Changing a nanobody against an archaeal Roadblock/LAMTOR2 domain protein

The target, an archaeal Roadblock/LAMTOR2 domain-containing protein (possibly one domain of it): MGNNYDELTQKILALDPQVRFAGVANNKGELVAGGQKDDVEKLLAEDDVKMSIHYALQKRDLYTNLAYRIGNETSSITEYEKVTMITIPISSSELFLVSTEPRADYLKIIDAVRSELGLSGD

The starting nanobody, numbered sequentially rather than by an antibody scheme: DVQLVESGGGLVQAGGSLRVSCAASGRTRFIYVMGWFRQAPGKEREFVAAISFMGDSTYYADSVKGRFTISRDSAKNTVYLQMNSLKPEDTAVYYCAAARVNLPPDLLRSELFDYWGQGTQVTVSS

The two are predicted to dock like this:
């Protein structure tokens, strides 16, 4: 699969009723594919979404300095009281971002994203 | 599983310019850094320039700052090294290199790069 993420984001949005958001952000903090699932209450305004992407990129940037010892991050899960955020690095410059209801099947979602991009089992 | 293909080396007069390029193909999704090293006869391989794909930050050895510019095509895993104001001491084999992890500036050392091109000769005559 090339750099066209529109199909992937739609597949993940449809994967599980607990998915609220599925999108891809580039290393400039821009959402280049996907977004909020239709008919789901928005917990973050558009500016807050941009802020959350920026924070995810900053976290990645800090921890990537350890990658020469422990390898690249493959995913992260952060549970909040109202939502869970999942971050999946899908290239050196891109993050797949998912938000879900609390206590969703996070590993199913991570596995689906990584499998579609050929990242599992390598 | 990653192949680096270089082009653009050659012979040039002192004060002249050359541009070399390096295209990465294969399993390139997690290439984090690409750059250039060079090796003159009887010397150790030395760092020249690198670009990080995380934020497009560029880094240069002191000996080439202001004369060389590294860049990449944002749509490709291809990097370019524009070499201006060339000096005879720039004569070397230039190697393209790529790393599967991000490398901070103080870790831009040859042993931490995973993939290497074949090298291209740059010769600067006086």
């Amino acid at each position: 699969m090339g750099n066209n993420y529109d199909e992937l984001t739609q597949k993940i949005l449809a994967l599980d009723p607990q998915v609220r958001f599925a999108g891809v952000a580039n290393n400039k903090g821009e959402l280049v594919a996907g977004g909020q699932k239709d008919d789901v209450e928005k917990l973050l305004a558009e500016d807050d979404v941009k802020m959350s992407i920026h924070y995810a990129l900053q976290k990645r940037d800090l921890y990537t300095n350890l990658a020469y010892r422990i390898g690249n991050e493959t995913s992260s899960i952060t549970e909040y009281e109202k939502v869970t955020m999942i971050t999946i690095p899908i290239s050196s410059s891109e993050l797949f971002l998912v938000s879900t209801e609390p206590r969703a099947d996070y590993l199913k979602i991570i596995d689906a994203v990584r499998s579609e991009l050929g990242l599992s089992g390598d | 599983d990653v192949q680096l293909v270089e082009s653009g080396g050659g012979l040039v007069q002192a004060g002249g310019s050359l541009r070399v390029s390096c295209a990465a193909s294969g399993r390139t999704r997690f290439i984090y850094v690409m750059g250039w090293f060079r090796q003159a006869p009887g010397k150790e391989r030395e760092f020249v320039a690198a670009i990080s794909f995380m934020g497009d930050s560029t880094y240069y050895a002191d000996s080439v700052k202001g004369r060389f510019t590294i860049s990449r095509d944002s749509a490709k895993n291809t990097v370019y090294l524009q070499m201006n104001s060339l000096k005879p001491e720039d004569t070397a084999v230039y190697y393209c290199a790529a790393a599967r992890v991000n490398l901070p500036p103080d870790l831009l050392r040859s042993e931490l790069f995973d993939y290497w091109g074949q090298g291209t000769q740059v010769t600067v005559s006086s």

The target's site combined a helical face (Arg60 to Tyr68), a strand (Pro89 to Ser91) and loop residues including Asn27, Asn72 and Ser92. The nanobody's CDR1 lay against the strand, CDR2 reached Asn27 and the helix, and CDR3 covered Thr64, Ala67 and Tyr68. Every structure and binding outcome here was computed, not measured. Each design was built from and compared with the best so far, called the reference.

Design 1. It would seem that F53I, G55R and L107M left predicted affinity higher. The binder's Gly55 had only grazed the target's Asn27, whereas the long, positive Arg55 formed a salt bridge with Asp61 and hydrogen-bonded to its backbone and to Asn65. Ile53 kept the backbone bond to Asn27, and Met107 still packed on Tyr68. Arginine was the likeliest contributor, though it was not tested alone. This became the reference.

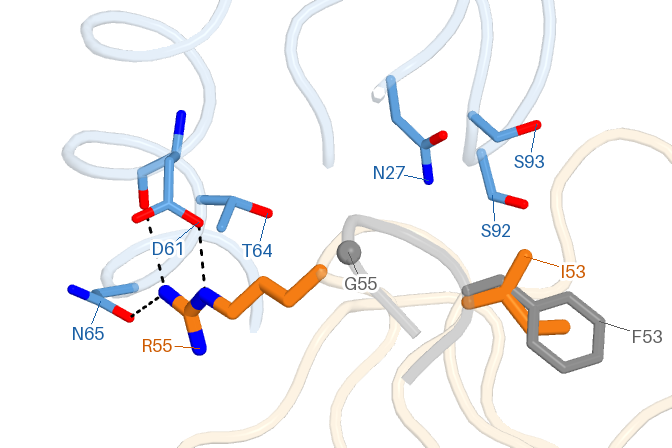
G55R and F53I near the target's Asn27, Asp61 and Asn65, with old side chains gray, new ones orange and target residues blue. Throughout, dashed lines are the polar contacts of just the one model drawn; the discussion ignores those that don't recur across predictions.

Design 2. Owing to R29N and Y32T, the modelled complex weakened greatly, and no reliable pose emerged. The binder's Arg29 had packed on the target's Ile90 and Ser91 and hydrogen-bonded to Tyr5 and the Ile90 backbone. Its Tyr32 had bonded to Arg60 and rested on Asn72 and Ser92. The shorter replacements probably could not span those distances.

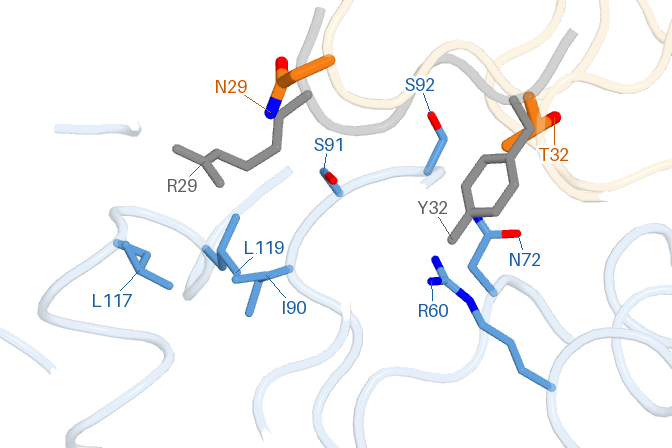
R29N and Y32T beside the target's Arg60, Asn72, Ile90 and Ser92.

Design 3. The variant with Y32T, V101N and N102Y showed a large loss in predicted affinity. Its placement was too uncertain to read contacts. Besides losing Tyr32, it put a polar amide where the binder's Val101 had packed on the target's Ala67 and Tyr68, and a bulky ring where Asn102 had met Thr64.

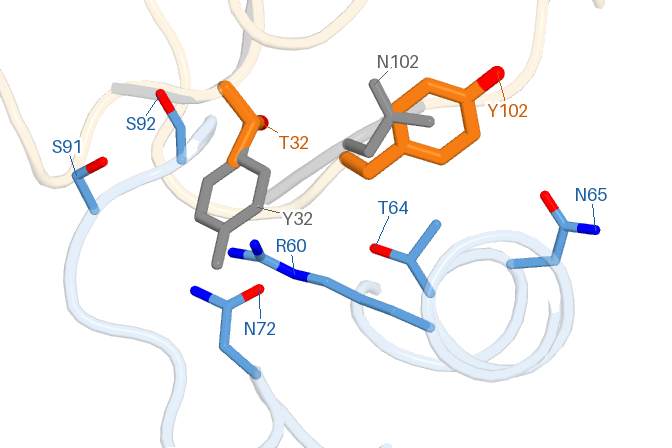
Y32T and N102Y overlaid on the reference pose, near the target's Arg60, Thr64 and Asn72.

Design 4. With F30L, D56E and N102R, predicted affinity worsened sharply. The binder's Phe30 had covered the target's Pro89, Ile90, Ser91 and Leu119, but Leu30 reached only Ser91. Glu56 found no lasting partner. Arg102 gained a salt bridge to Asp61, while Arg55 lost its bond to that residue's backbone. The new charge pair apparently could not offset the losses.

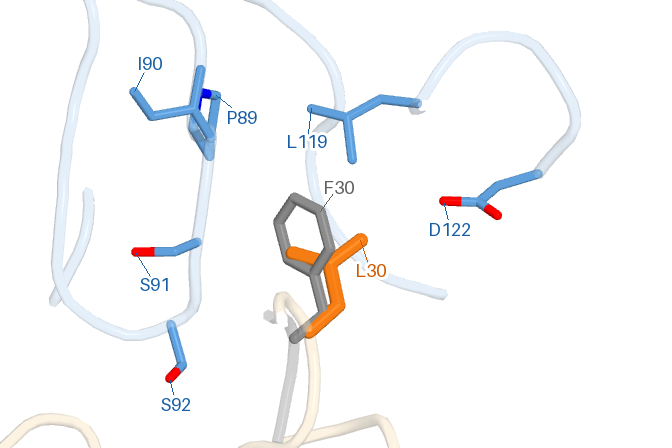
F30L against the target's Pro89, Ile90, Ser91 and Leu119.

Design 5. It would seem that Y32Q and V101L left predicted affinity far lower, with no dependable pose. Glutamine can hydrogen-bond but lacks the flat ring that the binder's Tyr32 had laid against the target. Leucine might also have crowded the target's Ala67 and Tyr68.

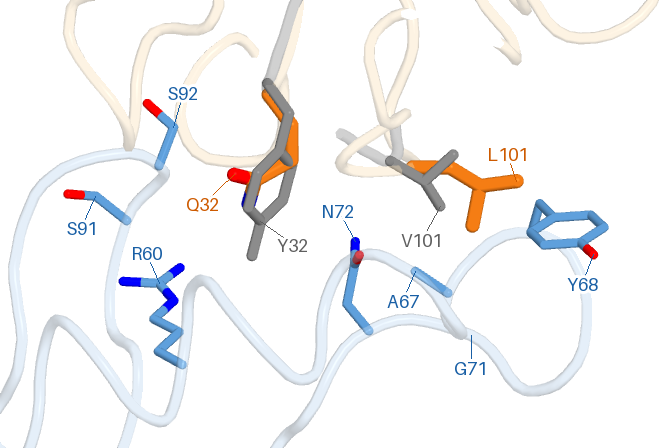
Y32Q and V101L near the target's Arg60, Ala67, Tyr68 and Asn72.

Design 6. Owing to R29Y, Y32N and I53V, the predicted complex became much weaker and its arrangement unclear. The binder's residue 53 had bonded through its backbone, which valine retains. Suspicion therefore fell on CDR1, which lost both arginine's flexible reach and the ring at position 32.

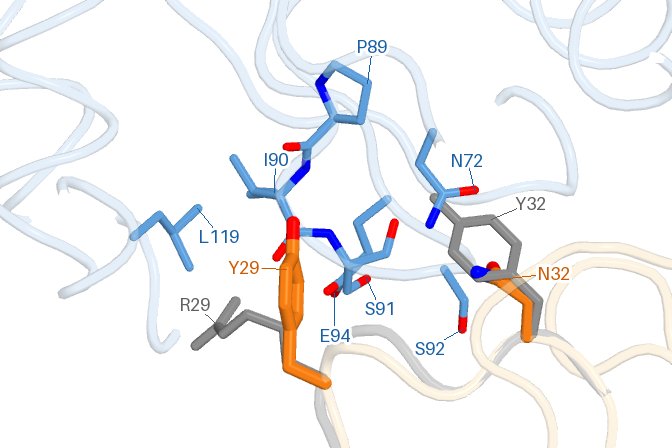
R29Y and Y32N overlaid on the reference pose, by the target's Asn72, Ile90 and Ser92.

Design 7. The variant with Y32R, I53A and D56K suffered a large loss in computed affinity and had no trustworthy pose. The binder's Arg32 might have been repelled by the target's Arg60, and Lys56 by Lys28, although these remained inferences.

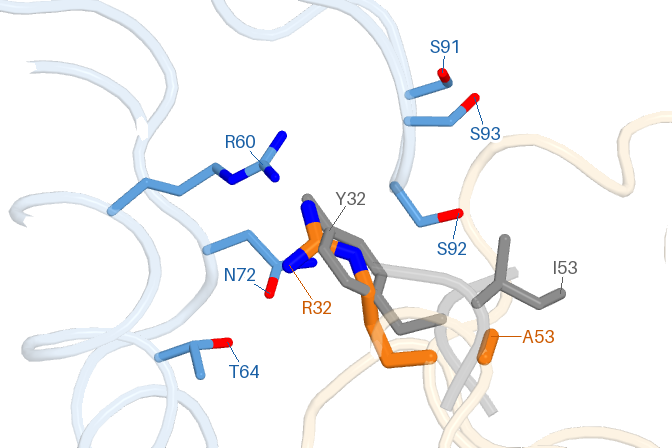
Y32R and I53A near the target's Arg60, Asn72 and Ser92.

Design 8. With N102G and L103F, predicted affinity improved. The binder's Asn102 had packed on the target's Thr64, whereas Gly102 made a backbone-to-backbone hydrogen bond with Tyr68. Phe103 packed on Tyr68, which leucine had hardly reached, and the binder's Pro104 joined it. Glycine plausibly let the loop settle closer while the ring added contact surface. Although Arg55 lost its bond to the Asp61 backbone, this became the reference.

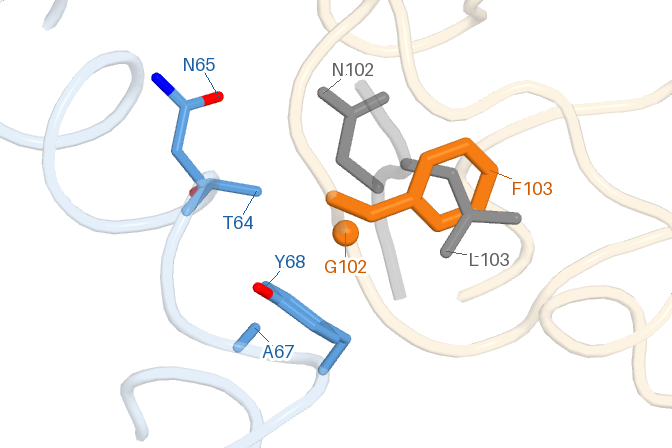
N102G and L103F along the target's Thr64, Asn65, Ala67 and Tyr68.

Design 9. It would seem that R100D and R109T left predicted affinity about where it was. The binder's residue 100 bonded to the target's Asn72 through its backbone, so the bond survived the charge reversal. Residue 109 had no stable contact in either form. Nearby, Gly102 gained a bond to Asn72 and Val101 left Tyr68. Design 8 remained the reference.

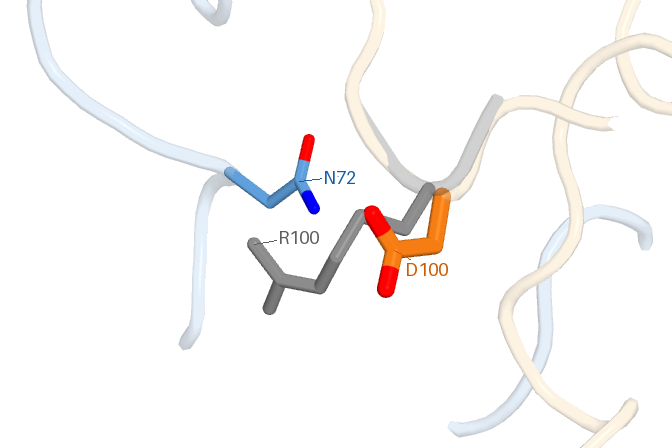
R100D beside the target's Asn72.

Design 10. Owing to G102A and F103Y, the modelled complex weakened. The binder's Tyr103 still packed on the target's Tyr68, but Ala102 lost the backbone bond to it and merely brushed Thr64. The binder's Leu112 also left Tyr68. Even a methyl group may have disturbed the loop's close fit, though the added hydroxyl could have shared the blame.

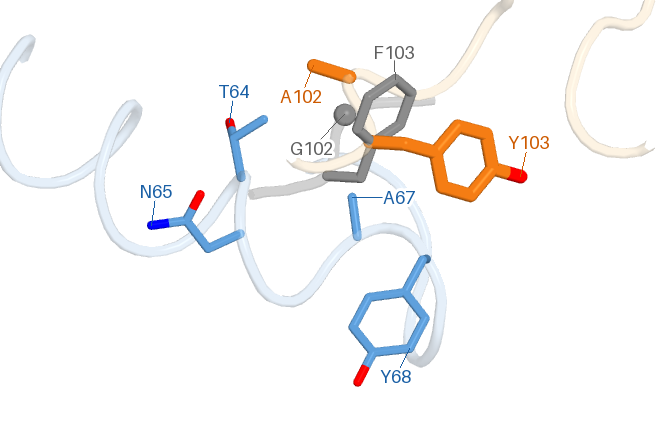
G102A and F103Y near the target's Thr64 and Tyr68.

Design 11. The variant with Y32G and R100Y showed a steep loss in predicted affinity and could not be placed with confidence. Position 100 had already tolerated a very different side chain. The likelier cause was stripping away the binder's Tyr32, which had contacted the target's Arg60, Thr64, Asn72 and Ser92.

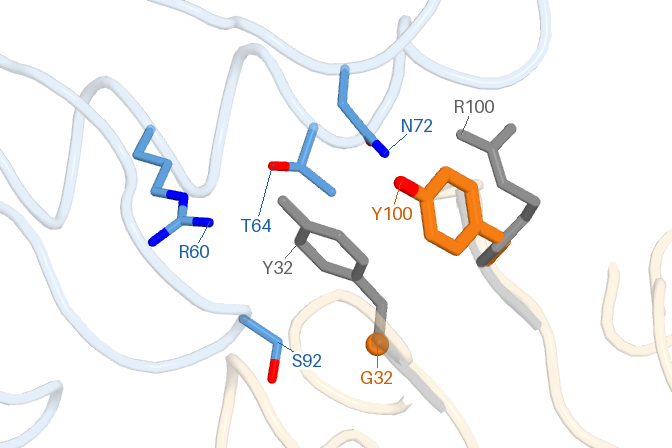
Y32G and R100Y among the target's Arg60, Thr64, Asn72 and Ser92.

Design 12. With R29W, F30L and G102E, predicted affinity worsened greatly, leaving the pose unresolved. Tryptophan lacked arginine's branched hydrogen-bonding tip, leucine offered the target's strand less surface, and glutamate added bulk and charge at the closely fitted position 102. Any of these could have mattered.

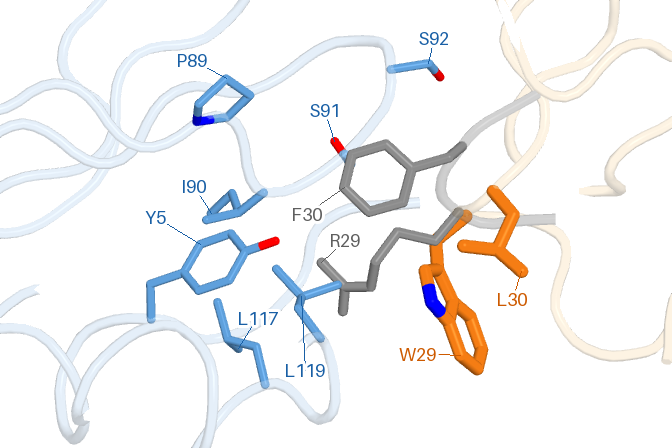
R29W and F30L by the target's Tyr5, Pro89, Ile90 and Leu119.

Design 13. It would seem that R29L and D56N left predicted affinity much lower, without a credible pose. The binder's Asp56 had only skimmed the target, which pointed toward position 29. Leucine is hydrophobic like arginine's stem, but its side chain cannot hydrogen-bond to the target's Tyr5 or the Ile90 backbone.

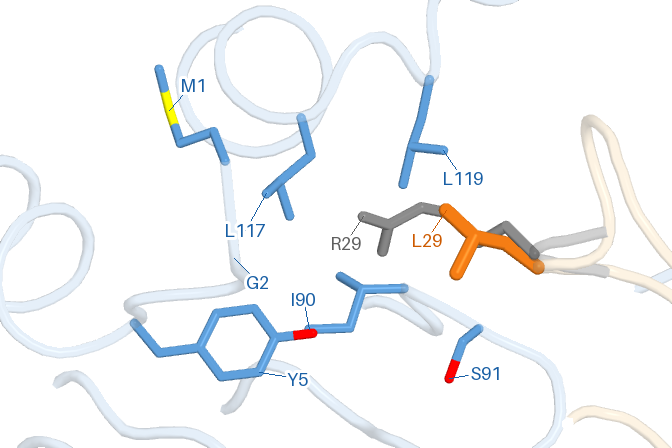
R29L near the target's Tyr5, Ile90 and Ser91.

Design 14. Owing to R55T and P104L, the computed complex weakened severely, and no clear pose remained. Threonine could not replace the salt bridge from the binder's Arg55 to the target's Asp61. Leucine removed the rigid proline that had packed on Asn65 and Tyr68, perhaps loosening CDR3.

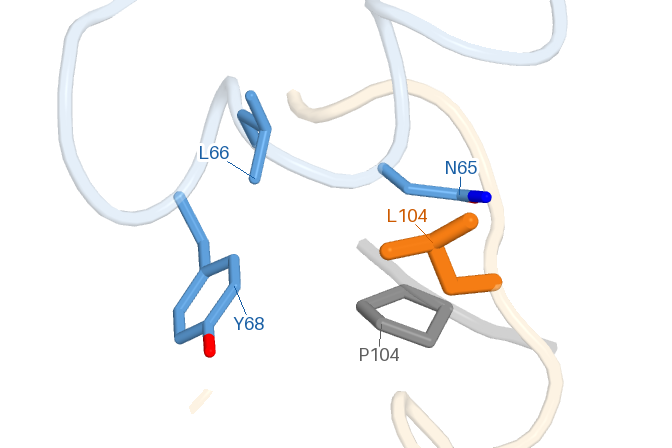
P104L overlaid on the reference pose, beside the target's Asn65 and Tyr68.

Design 15. The variant with S52D, R100D and R109T showed a gain in predicted affinity. It differed from design 9 only by S52D, suggesting that this change tipped the balance. Yet neither Ser52 nor Asp52 held a steady target contact, so any effect was presumably indirect. The shifts seen in design 9 recurred, and the binder's Phe103 added a backbone-to-backbone bond with the target's Thr64. This became the reference.

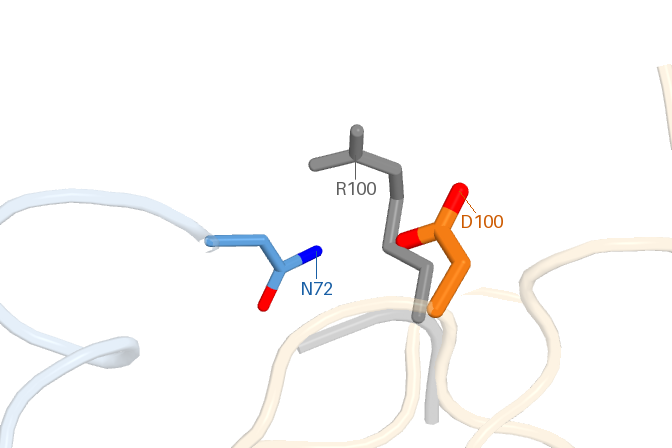
R100D next to the target's Asn72.

Design 16. With R55Q and P104H, predicted affinity worsened markedly. The binder's neutral Gln55 hydrogen-bonded to the target's Asp61 but lost the salt bridge and the bond to Asn65. His104 touched Asn65 but not Tyr68, and the binder's Phe103 and Leu112 also came away from Tyr68. Both CDR2 and CDR3 thus lost contacts.

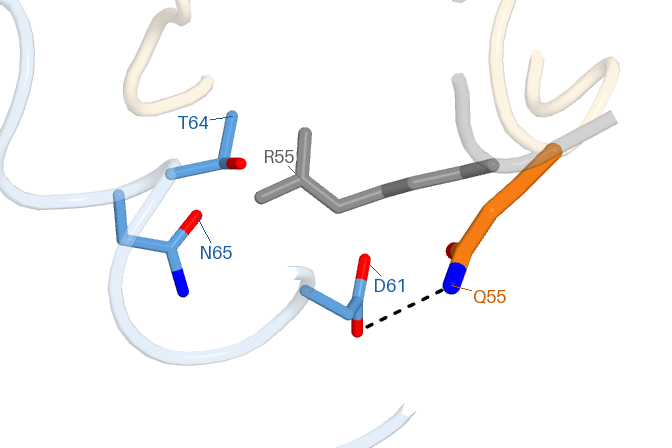
R55Q near the target's Asp61, Thr64 and Asn65.

Design 15 was the best overall, predicted to bind far better than the start, with a confidently modelled interface. It carried S52D, F53I, G55R, R100D, N102G, L103F, L107M and R109T.

Its sequence: DVQLVESGGGLVQAGGSLRVSCAASGRTRFIYVMGWFRQAPGKEREFVAAIDIMRDSTYYADSVKGRFTISRDSAKNTVYLQMNSLKPEDTAVYYCAAADVGFPPDMLTSELFDYWGQGTQVTVSS

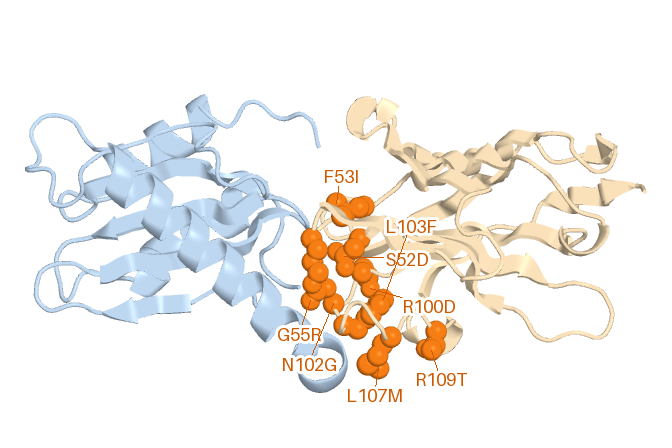
The final complex, with the target pale blue, the binder pale orange and side chains that differ from the start as orange spheres.

The predictions favored keeping the binder's CDR1 intact: Arg29 bonding to the target's Tyr5 and Ile90, Phe30 covering the patch from Pro89 to Ser91 and Leu119, and Tyr32 bridging Arg60 and Ser92. Every design that altered one of these fared far worse, though always with other changes present.

Along the target's helix, they favored a long, positive side chain at binder position 55 for Asp61, glycine at 102, and Phe103 and Pro104 against Tyr68, with Val101 on Ala67. Aspartate at 52 appeared helpful for unclear reasons, and Asp56 formed a salt bridge with the target's Lys28 in the final model. Positions 53 and 100, which bonded through their backbones, allowed some substitution. The predictions argued against removing the CDR1 rings or Arg29, neutralizing position 55, adding bulk at 102 or replacing Pro104.